# Reading an Antibody Interface on Outer Arm Dynein Light Chain 1

What would you place against a glutamate that sits in a loop, with greasy leucines on either side and a phenylalanine close by? The acid asks for positive charge or hydrogen bonds, while its neighbors ask for something oily. An antibody that covers this patch has to satisfy both.

The target is outer arm dynein light chain 1 from Trifolieae, and the sequence shown may be only one domain of it. The binder is an antibody Fv, a heavy-chain and a light-chain variable domain. Every structure and every outcome here is computed, not measured, so whether any of these designs really binds is unknown. Residues are numbered sequentially along each chain shown.

Target sequence: MSNIIGDLREKAKVRVTGTVTGGTDGSSRVQWYKSYLSTLDENNLAALSTSTAVAKAFRIPPGAIGCYIVAKFTPMSPDGRSGEPTFVISDRTIECREG

Starting design: VH: QVQLPESGPRLVKPSETLSLTCSVSGESISSSDHFWTWIRQHPGKGLEWIGNIYYNGYTQYSPSLKTRLTISIDTSKNQFYLRLNSATAADTAVYYCARGDKVRKGRLSANTGMAVWGQGTTVTVSS VL: DIVMTQSPLSLPVTPGEPASISCRSSQSLLSEFGRNFLDWYLQKPGQSPQLLIYLASNRASGVPDRFSGSGSGTYFTLKISRVEAEDVGVYYCMQSLQSPYTFGQGTKVEIK

Predicted structure:
Amino acid sequence: MSNIIGDLREKAKVRVTGTVTGGTDGSSRVQWYKSYLSTLDENNLAALSTSTAVAKAFRIPPGAIGCYIVAKFTPMSPDGRSGEPTFVISDRTIECREG
Amino acid sequence: QVQLPESGPRLVKPSETLSLTCSVSGESISSSDHFWTWIRQHPGKGLEWIGNIYYNGYTQYSPSLKTRLTISIDTSKNQFYLRLNSATAADTAVYYCARGDKVRKGRLSANTGMAVWGQGTTVTVSS
Amino acid sequence: DIVMTQSPLSLPVTPGEPASISCRSSQSLLSEFGRNFLDWYLQKPGQSPQLLIYLASNRASGVPDRFSGSGSGTYFTLKISRVEAEDVGVYYCMQSLQSPYTFGQGTKVEIK
């Protein structure tokens, strides 16, 4: 199961954790998005990052304030075969760093 | 059965605000399973998307109208609204409200087309 | 903005015969998640538009099975296997991949 871990504030770093089918942790990819909705609607996702290694932390930009963040996790085998991507959305919107 | 009657003034003077109401009956407007849309059709012309609004007040606007346009929602009245400031004759059209649906594949949904439409209301902008 | 171009713009038909309408988009409507965000509507004379096909190929509820949609990417087709008199009106394709949602110009289908 994939989860977002880290502080849900601008400039804070977050990561995706969890167990995946069809890939290894070192080869798997993550791409970050924002959503103005609490639902996972593909028409309403806006990319915040390119696809990166799962181990790389993502620094939340100021443009995500007031949005949910979403991670697309793509399991990858070392030989480049990809599994079915999974999505996880934060349980609350991104807050300002200084309240 | 869901119905979406449009209402508001049929005649608007130039420079004034065009204001319309879509009254939703047969289901709750606060559902996250739908999106709510305004579309218009100029005389003898095709369809033009104006904008969407979602249960939480998030909006998407046509760029050509954005500077004059406000779409809002009142969940307690089960209504959503169109306001278009500084009306001109070019805003003369039939205005429709509509309900957009979603389909799911796993946790990921997608907006589909507008499956339910109001009957339309004609607004004329004229001196 | 994604420009939607329909062909033909006028389509005289004979009842009982097949009909076909095409729609081209200025960029791909295939999302990175595998869906084609292309819908088809029919506006019968004096009526509101009605949804026929969503996500390129799915018939909306209550739409007869003589209507079918196909295509992917930038080229899509609506087919009517056997035209009936009630099928007259203006057909529109629309993309909903990204804001602003945009319609084609319409194809007027009428009986010869």

The glutamate is target E42. It belongs to a loop running from Y36 to L45, with Y33, K72 and F87 on nearby strands. In the starting model, heavy-chain CDR-H2 covers the Y36 to S38 end and reaches N44, CDR-H3 lies along L40 to N43, and light-chain CDR-L1 gathers around E42 and Y33. This design is the first reference. What happens when its side chains change?

## 1. Heavy-chain V103G/L108V

Can CDR-H3 give up some hydrophobic bulk? In the reference, heavy-chain V103 has no steady contact with the target, while heavy-chain L108 packs against target L40, E42 and F87. The variant carries both mutations, V103G and L108V.

The calculation neither favors nor disfavors it, and the reference stays. V108 still covers L40, E42 and F87 and also meets D41, though heavy-chain S109 loses its hydrogen bond to D41. Valine is smaller than leucine but just as oily, which may be why the patch stays covered.

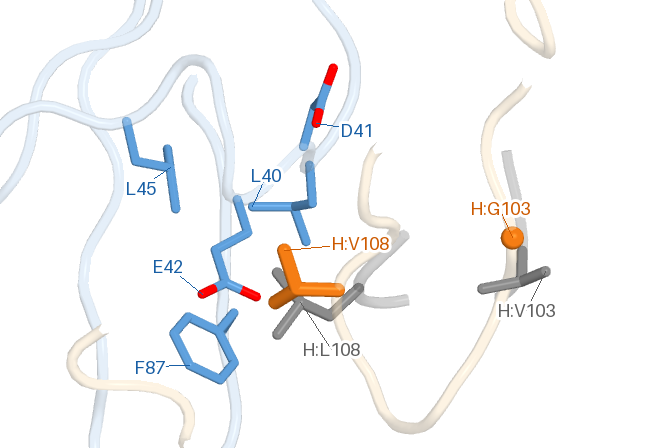
Close-up of heavy-chain V103G/L108V near target L40, D41, E42, L45 and F87, with the old side chains gray, the new ones orange and the target's residues blue. Each close-up shows one of several predicted models, with close polar atoms joined by dashes; a bond that most other predictions lack is treated as absent in the text.

## 2. Heavy-chain Y54L with light-chain F33H

What if an aromatic ring is replaced on each chain? Heavy-chain Y54 packs on target L37 and hydrogen-bonds to N44. Light-chain F33 nestles among Y33, E42, L45 and F87. The variant combines Y54L and F33H.

It is predicted to bind more weakly, so the reference is kept. L54 still packs on L37 but has no polar group to offer N44, a likely part of the cost. H33 now meets E42, K72 and F87, and heavy-chain Y55 and Q60 lose their hydrogen bonds to S38 and N44. The two mutations came together, so neither can be blamed alone.

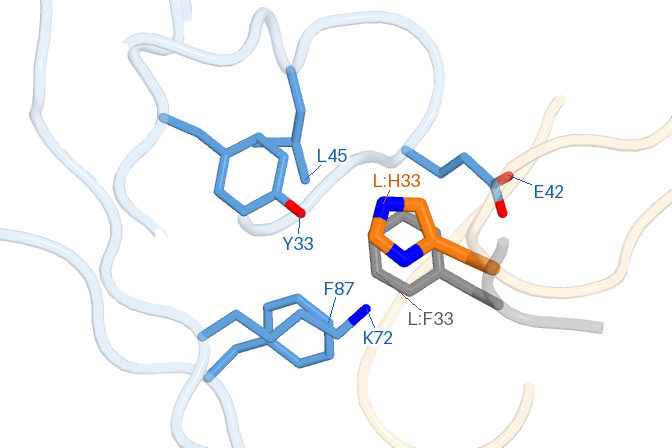
Close-up of light-chain F33H near target Y33, E42, L45, K72 and F87.

## 3. Heavy-chain Y58I

Does position 58 need its ring, or just something hydrophobic? Heavy-chain Y58 packs on target Y36 and L37. Here Y58I is the only mutation.

The change is disfavored by the calculation, and the reference remains. I58 only grazes Y36 and no longer packs on L37. Hydrogen bonds from heavy-chain Y54 to N44 and from the light-chain S96 backbone to N43 also disappear, as does the packing of heavy-chain R107 on L40. Isoleucine is smaller than tyrosine and probably fills this spot poorly.

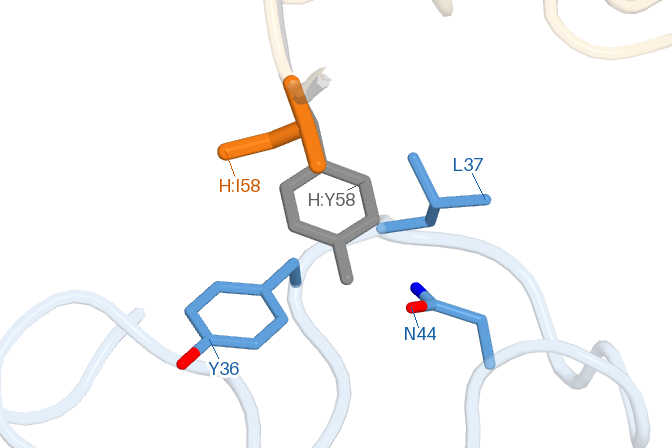
Close-up of heavy-chain Y58I near target Y36, L37 and N44.

## 4. Heavy-chain Y54H with light-chain S96T

Will a smaller, more polar ring do at position 54? Heavy-chain Y54 touches target L37 and N44, as before, and light-chain S96 uses its backbone to hydrogen-bond N43. The variant joins Y54H to S96T.

Predicted binding is essentially unchanged, and the reference holds its place. H54 keeps the packing on L37 but not the hydrogen bond to N44, and T96 keeps its backbone bond to N43. Histidine is still a flat ring, which may be enough for L37.

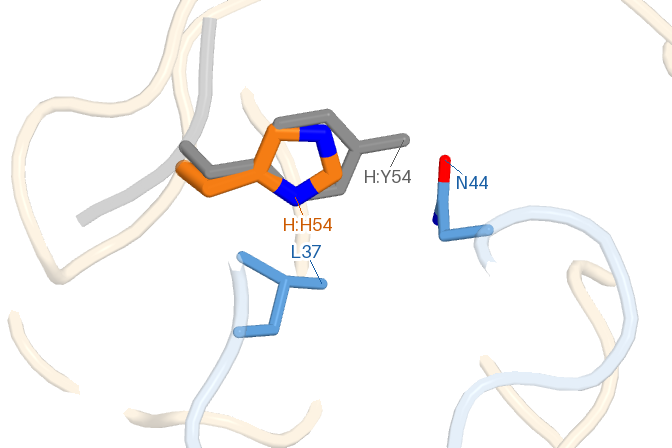
Close-up of heavy-chain Y54H near target L37 and N44.

## 5. Heavy-chain S32L with light-chain F33H

Here F33H has a different partner. Heavy-chain S32, in CDR-H1, only brushes target T39, and light-chain F33 has the contacts already described. What do S32L and F33H do together?

The pair is computed to be neutral, so nothing is carried forward. L32 now packs on T39, while H33 again meets E42, K72 and F87 but not Y33 or L45. Heavy-chain S109 loses hydrogen bonds to L40 and D41, and R107 loses its packing on L40. Leucine's added bulk may offset losses elsewhere, but the pair cannot show that.

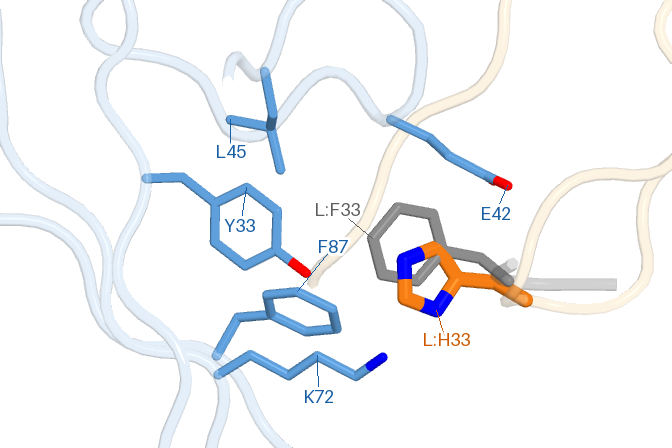
Close-up of light-chain F33H near target Y33, E42, L45, K72 and F87.

## 6. Heavy-chain Y58L/Q60T

Back to position 58, now with leucine. Heavy-chain Y58 covers target Y36 and L37, and heavy-chain Q60 hydrogen-bonds to N44. Can Y58L/Q60T hold the same ground?

The variant is predicted to bind about as tightly as the reference, which stays in place. L58 packs on both Y36 and L37, whereas T60 makes no steady contact, and the light-chain S96 backbone bond to N43 is lost. Leucine and isoleucine have the same atoms in different arrangements, so shape, not oiliness alone, may matter here.

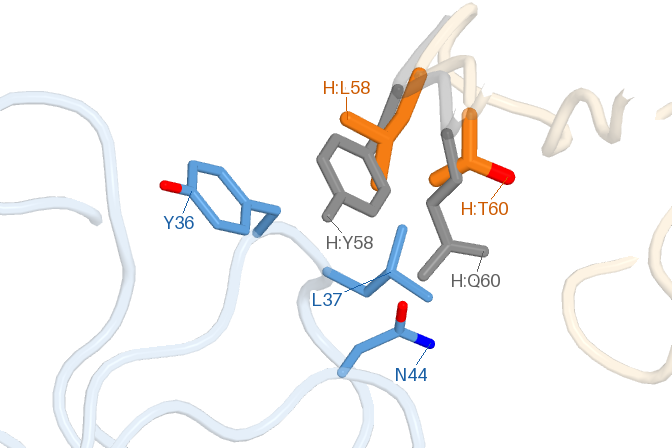
Close-up of heavy-chain Y58L/Q60T near target Y36, L37 and N44.

## 7. Heavy-chain Y54D/R107K

What does a negative charge do at position 54? Heavy-chain Y54 packs on target L37 and bonds to N44, and heavy-chain R107 packs on L40. The variant is Y54D/R107K.

This one is predicted to diminish binding severely, and the reference is retained. D54 has no steady contact, K107 hardly meets L40, and the hydrogen bonds from heavy-chain Y55 to S38 and from N56 to the Y36 backbone vanish. A short, charged aspartate is a poor match for oily L37, a plausible contributor, though the pair does not separate the two effects.

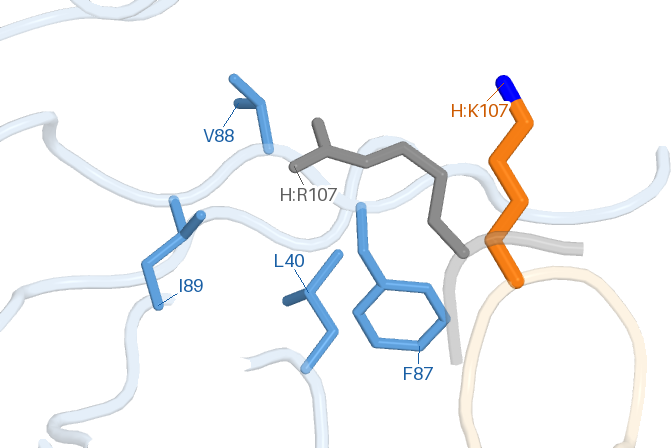
Close-up of heavy-chain R107K near target L40, F87, V88 and I89.

## 8. Heavy-chain N111Q

How much can one extra carbon matter? Heavy-chain N111 packs on target N43 and hydrogen-bonds to it through its backbone. N111Q lengthens the side chain and keeps the same amide group.

The mutation is predicted to boost binding, and the variant becomes the new reference. Q111 still packs on N43, and its side chain now hydrogen-bonds there. The longer reach may explain the gain, but the contacts do not settle it, because heavy-chain S109 loses hydrogen bonds to L40 and D41.

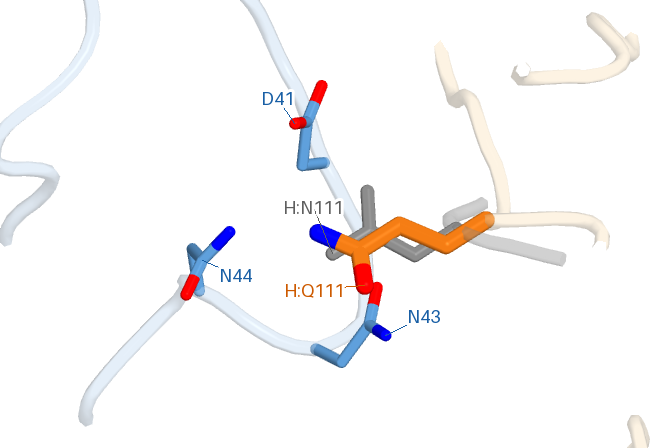
Close-up of heavy-chain N111Q near target D41, N43 and N44.

## 9. Light-chain R35H

Does E42 need a full positive charge facing it? Light-chain R35 packs on target E42 and forms a salt bridge with it. R35H is added to the reference that carries N111Q.

The calculation sees no real difference, and the reference is unchanged. H35 still packs on E42 and replaces the salt bridge with a hydrogen bond. Histidine is polar enough to keep a link to the acid, which may be why little is lost.

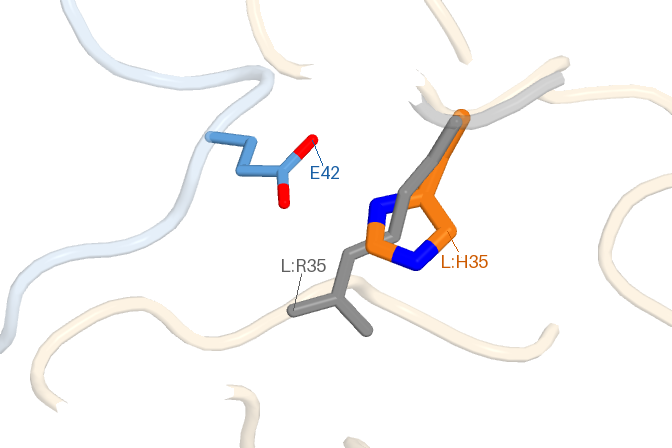
Close-up of light-chain R35H near target E42.

## 10. Light-chain F33W

If one aromatic ring fits, does a larger one fit better? Light-chain F33 packs on target Y33, E42, L45 and F87. F33W is tested alone.

It is computed to be neither favorable nor unfavorable, so F33 stays. W33 packs on the same four residues. Tryptophan is bigger but similarly aromatic, and with no new partner to meet, the extra size probably buys nothing.

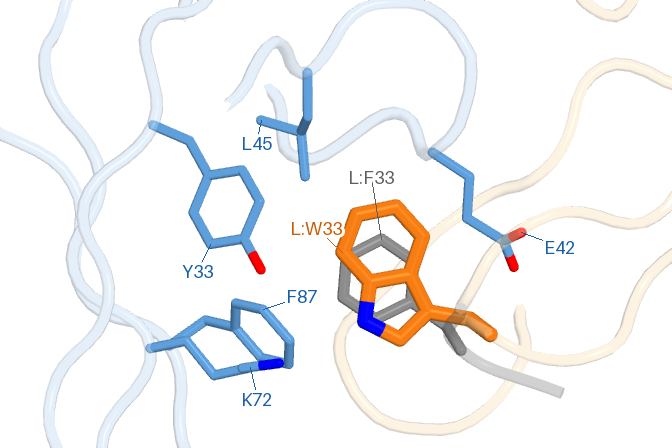
Close-up of light-chain F33W near target Y33, E42, L45, K72 and F87.

## 11. Light-chain S96T

What does a single methyl group do at position 96? Light-chain S96 reaches target N43 through a backbone hydrogen bond. S96T is now the only mutation.

Predicted binding stays level, and the reference does not move. T96 makes the same backbone bond. Since the contact does not use the side chain, a small change there would be expected to matter little.

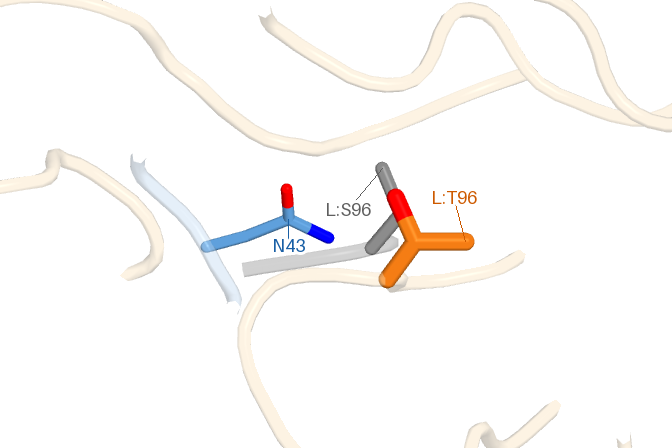
Close-up of light-chain S96T near target N43.

## 12. Heavy-chain K102R

Lysine or arginine against an aspartate? Heavy-chain K102 packs on target D41 and forms a salt bridge with it. K102R keeps the positive charge on a different group.

The swap is predicted to leave binding where it was, and K102 is kept. R102 holds the salt bridge and also packs on and hydrogen-bonds to T39. Elsewhere, heavy-chain R107 gains a salt bridge with E84, while Y54 and Q60 lose hydrogen bonds to N44 and Q111 loses its own to N43. Gains and losses may roughly cancel.

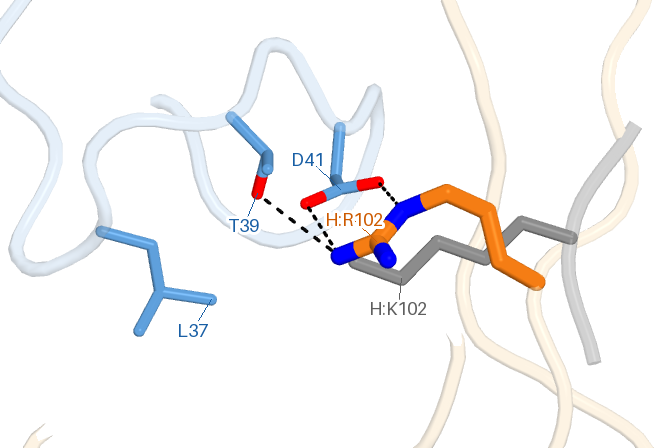
Close-up of heavy-chain K102R near target L37, T39 and D41.

## 13. Heavy-chain L108I/A110V

Can the oily stretch of CDR-H3 be reshaped? Heavy-chain L108 packs on target L40, E42 and F87, and heavy-chain A110 only skims E42 and N43. The variant is L108I/A110V.

Together the mutations are favored by the calculation, and both join N111Q in the new reference. I108 keeps its partners and adds D41, and V110 packs on E42. Heavy-chain Y55 and S109 gain hydrogen bonds to the backbones of T39 and L40, while Q111 loses one to N43 and light-chain S31 loses one to E42. Valine's greater size than alanine may help, but the credit is shared.

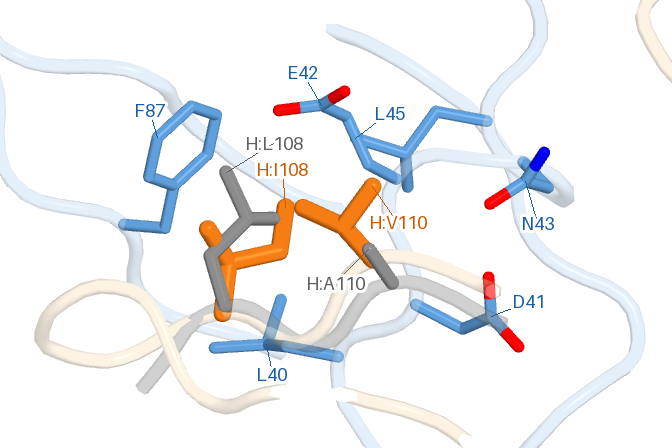
Close-up of heavy-chain L108I/A110V near target L40, D41, E42, N43, L45 and F87.

## 14. Heavy-chain R107P with light-chain F37N

What of the residues at the margins? Heavy-chain R107 now only grazes target L40 and F87, and light-chain F37 packs on N43. The variant pairs R107P with F37N.

The result is a draw, and the reference stands. P107 grazes the same two residues, and N37 exchanges packing for a hydrogen bond to N43. One polar amide can pair with another, which may make up for the lost ring.

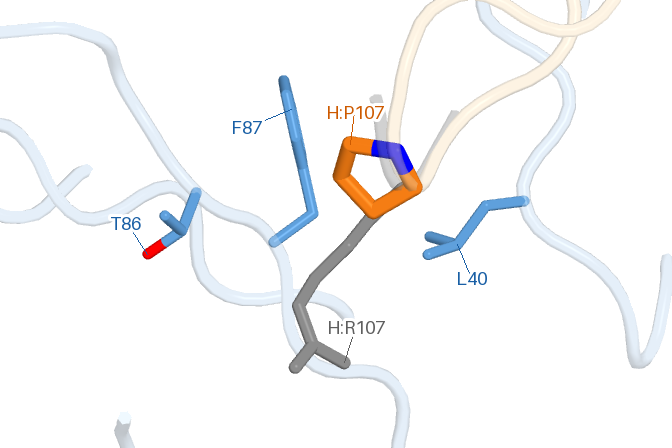
Close-up of heavy-chain R107P near target L40, T86 and F87.

## 15. Heavy-chain Y55L/Y58N

What if two CDR-H2 tyrosines go at once? Heavy-chain Y55 hydrogen-bonds to target S38 and T39, including their backbones, and Y58 packs on Y36 and L37. The variant is Y55L/Y58N.

It is computed to be unfavorable, and the reference is kept. L55 has no steady contact, while N58 packs on L37 and bonds to S38 but leaves Y36. Leucine cannot form the side-chain hydrogen bonds that Y55 made, a likely part of the loss, though the pair shares the blame.

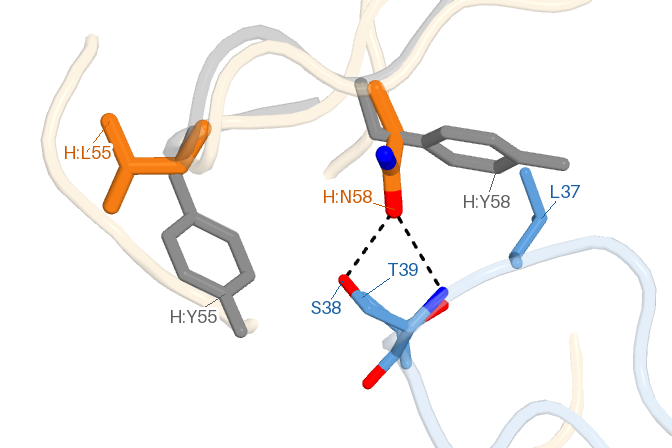
Close-up of heavy-chain Y55L/Y58N near target L37, S38 and T39, with the old binder laid onto the new pose.

## 16. Light-chain R35H

How does R35H fare on the present reference? Light-chain R35 again packs on target E42 and holds it by a salt bridge. The mutation is made alone.

This time it is predicted to weaken binding, and R35 stays. H35 hydrogen-bonds to E42 but no longer packs on it. Light-chain S31 and F37 regain contacts with E42, while heavy-chain S109 loses its bond to the L40 backbone. Losing arginine's firm positive charge beside an acid may cost more here, but the contacts do not fully explain why the same mutation is neutral in the earlier reference.

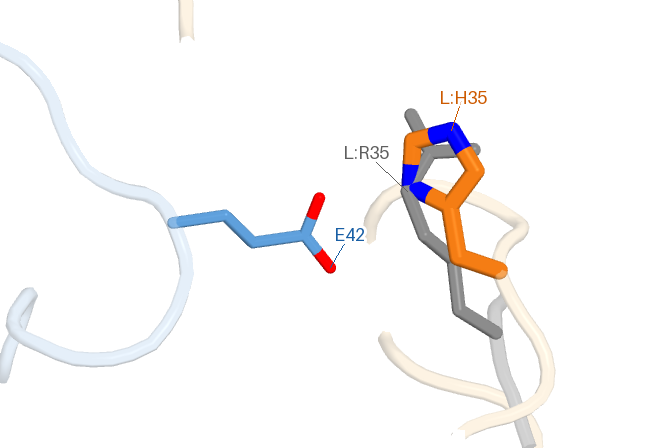
Close-up of light-chain R35H near target E42.

The overall best is therefore the starting design with heavy-chain L108I, A110V and N111Q. It is predicted to bind far more tightly than the start, and its modelled interface carries moderate confidence.

Final design: VH: QVQLPESGPRLVKPSETLSLTCSVSGESISSSDHFWTWIRQHPGKGLEWIGNIYYNGYTQYSPSLKTRLTISIDTSKNQFYLRLNSATAADTAVYYCARGDKVRKGRISVQTGMAVWGQGTTVTVSS VL: DIVMTQSPLSLPVTPGEPASISCRSSQSLLSEFGRNFLDWYLQKPGQSPQLLIYLASNRASGVPDRFSGSGSGTYFTLKISRVEAEDVGVYYCMQSLQSPYTFGQGTKVEIK

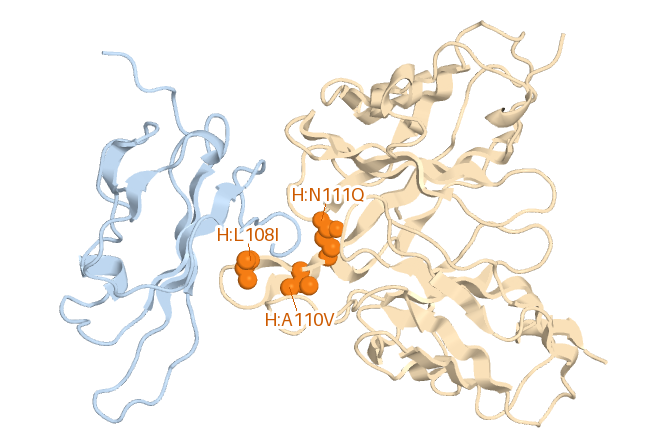
The whole final complex, with the target pale blue, the binder pale orange and the side chains that differ from the start shown as orange spheres.

## What this target wants from a binder

Which positions carry the interface? In heavy-chain CDR-H2, the predictions favor tyrosine at 54 and 55, where a ring or hydroxyl serves L37, S38, T39 and N44. Histidine at 54 looks tolerable, at least beside S96T. Position 58 wants a side chain that covers Y36 and L37: tyrosine does, leucine seems to when paired with Q60T, and isoleucine does not.

In CDR-H3, a positive charge at 102 suits D41, with lysine and arginine equivalent. Positions 108 and 110 suit branched oily side chains against L40, E42 and F87, though the gain from I108 and V110 was seen only for the pair. Glutamine at 111 is the one improvement isolated to a single residue.

On the light chain, position 33 favors a large aromatic ring, phenylalanine or tryptophan, while histidine gave mixed results in pairs. Arginine at 35 is the safer partner for E42, since histidine is neutral in one reference and disfavored in another.

What should you avoid? The predictions speak against isoleucine at heavy-chain 58 and, with less certainty because the mutations came in pairs, against an acid at 54 or the loss of tyrosine at 55. Light-chain 96, which works through its backbone, leaves room for small changes.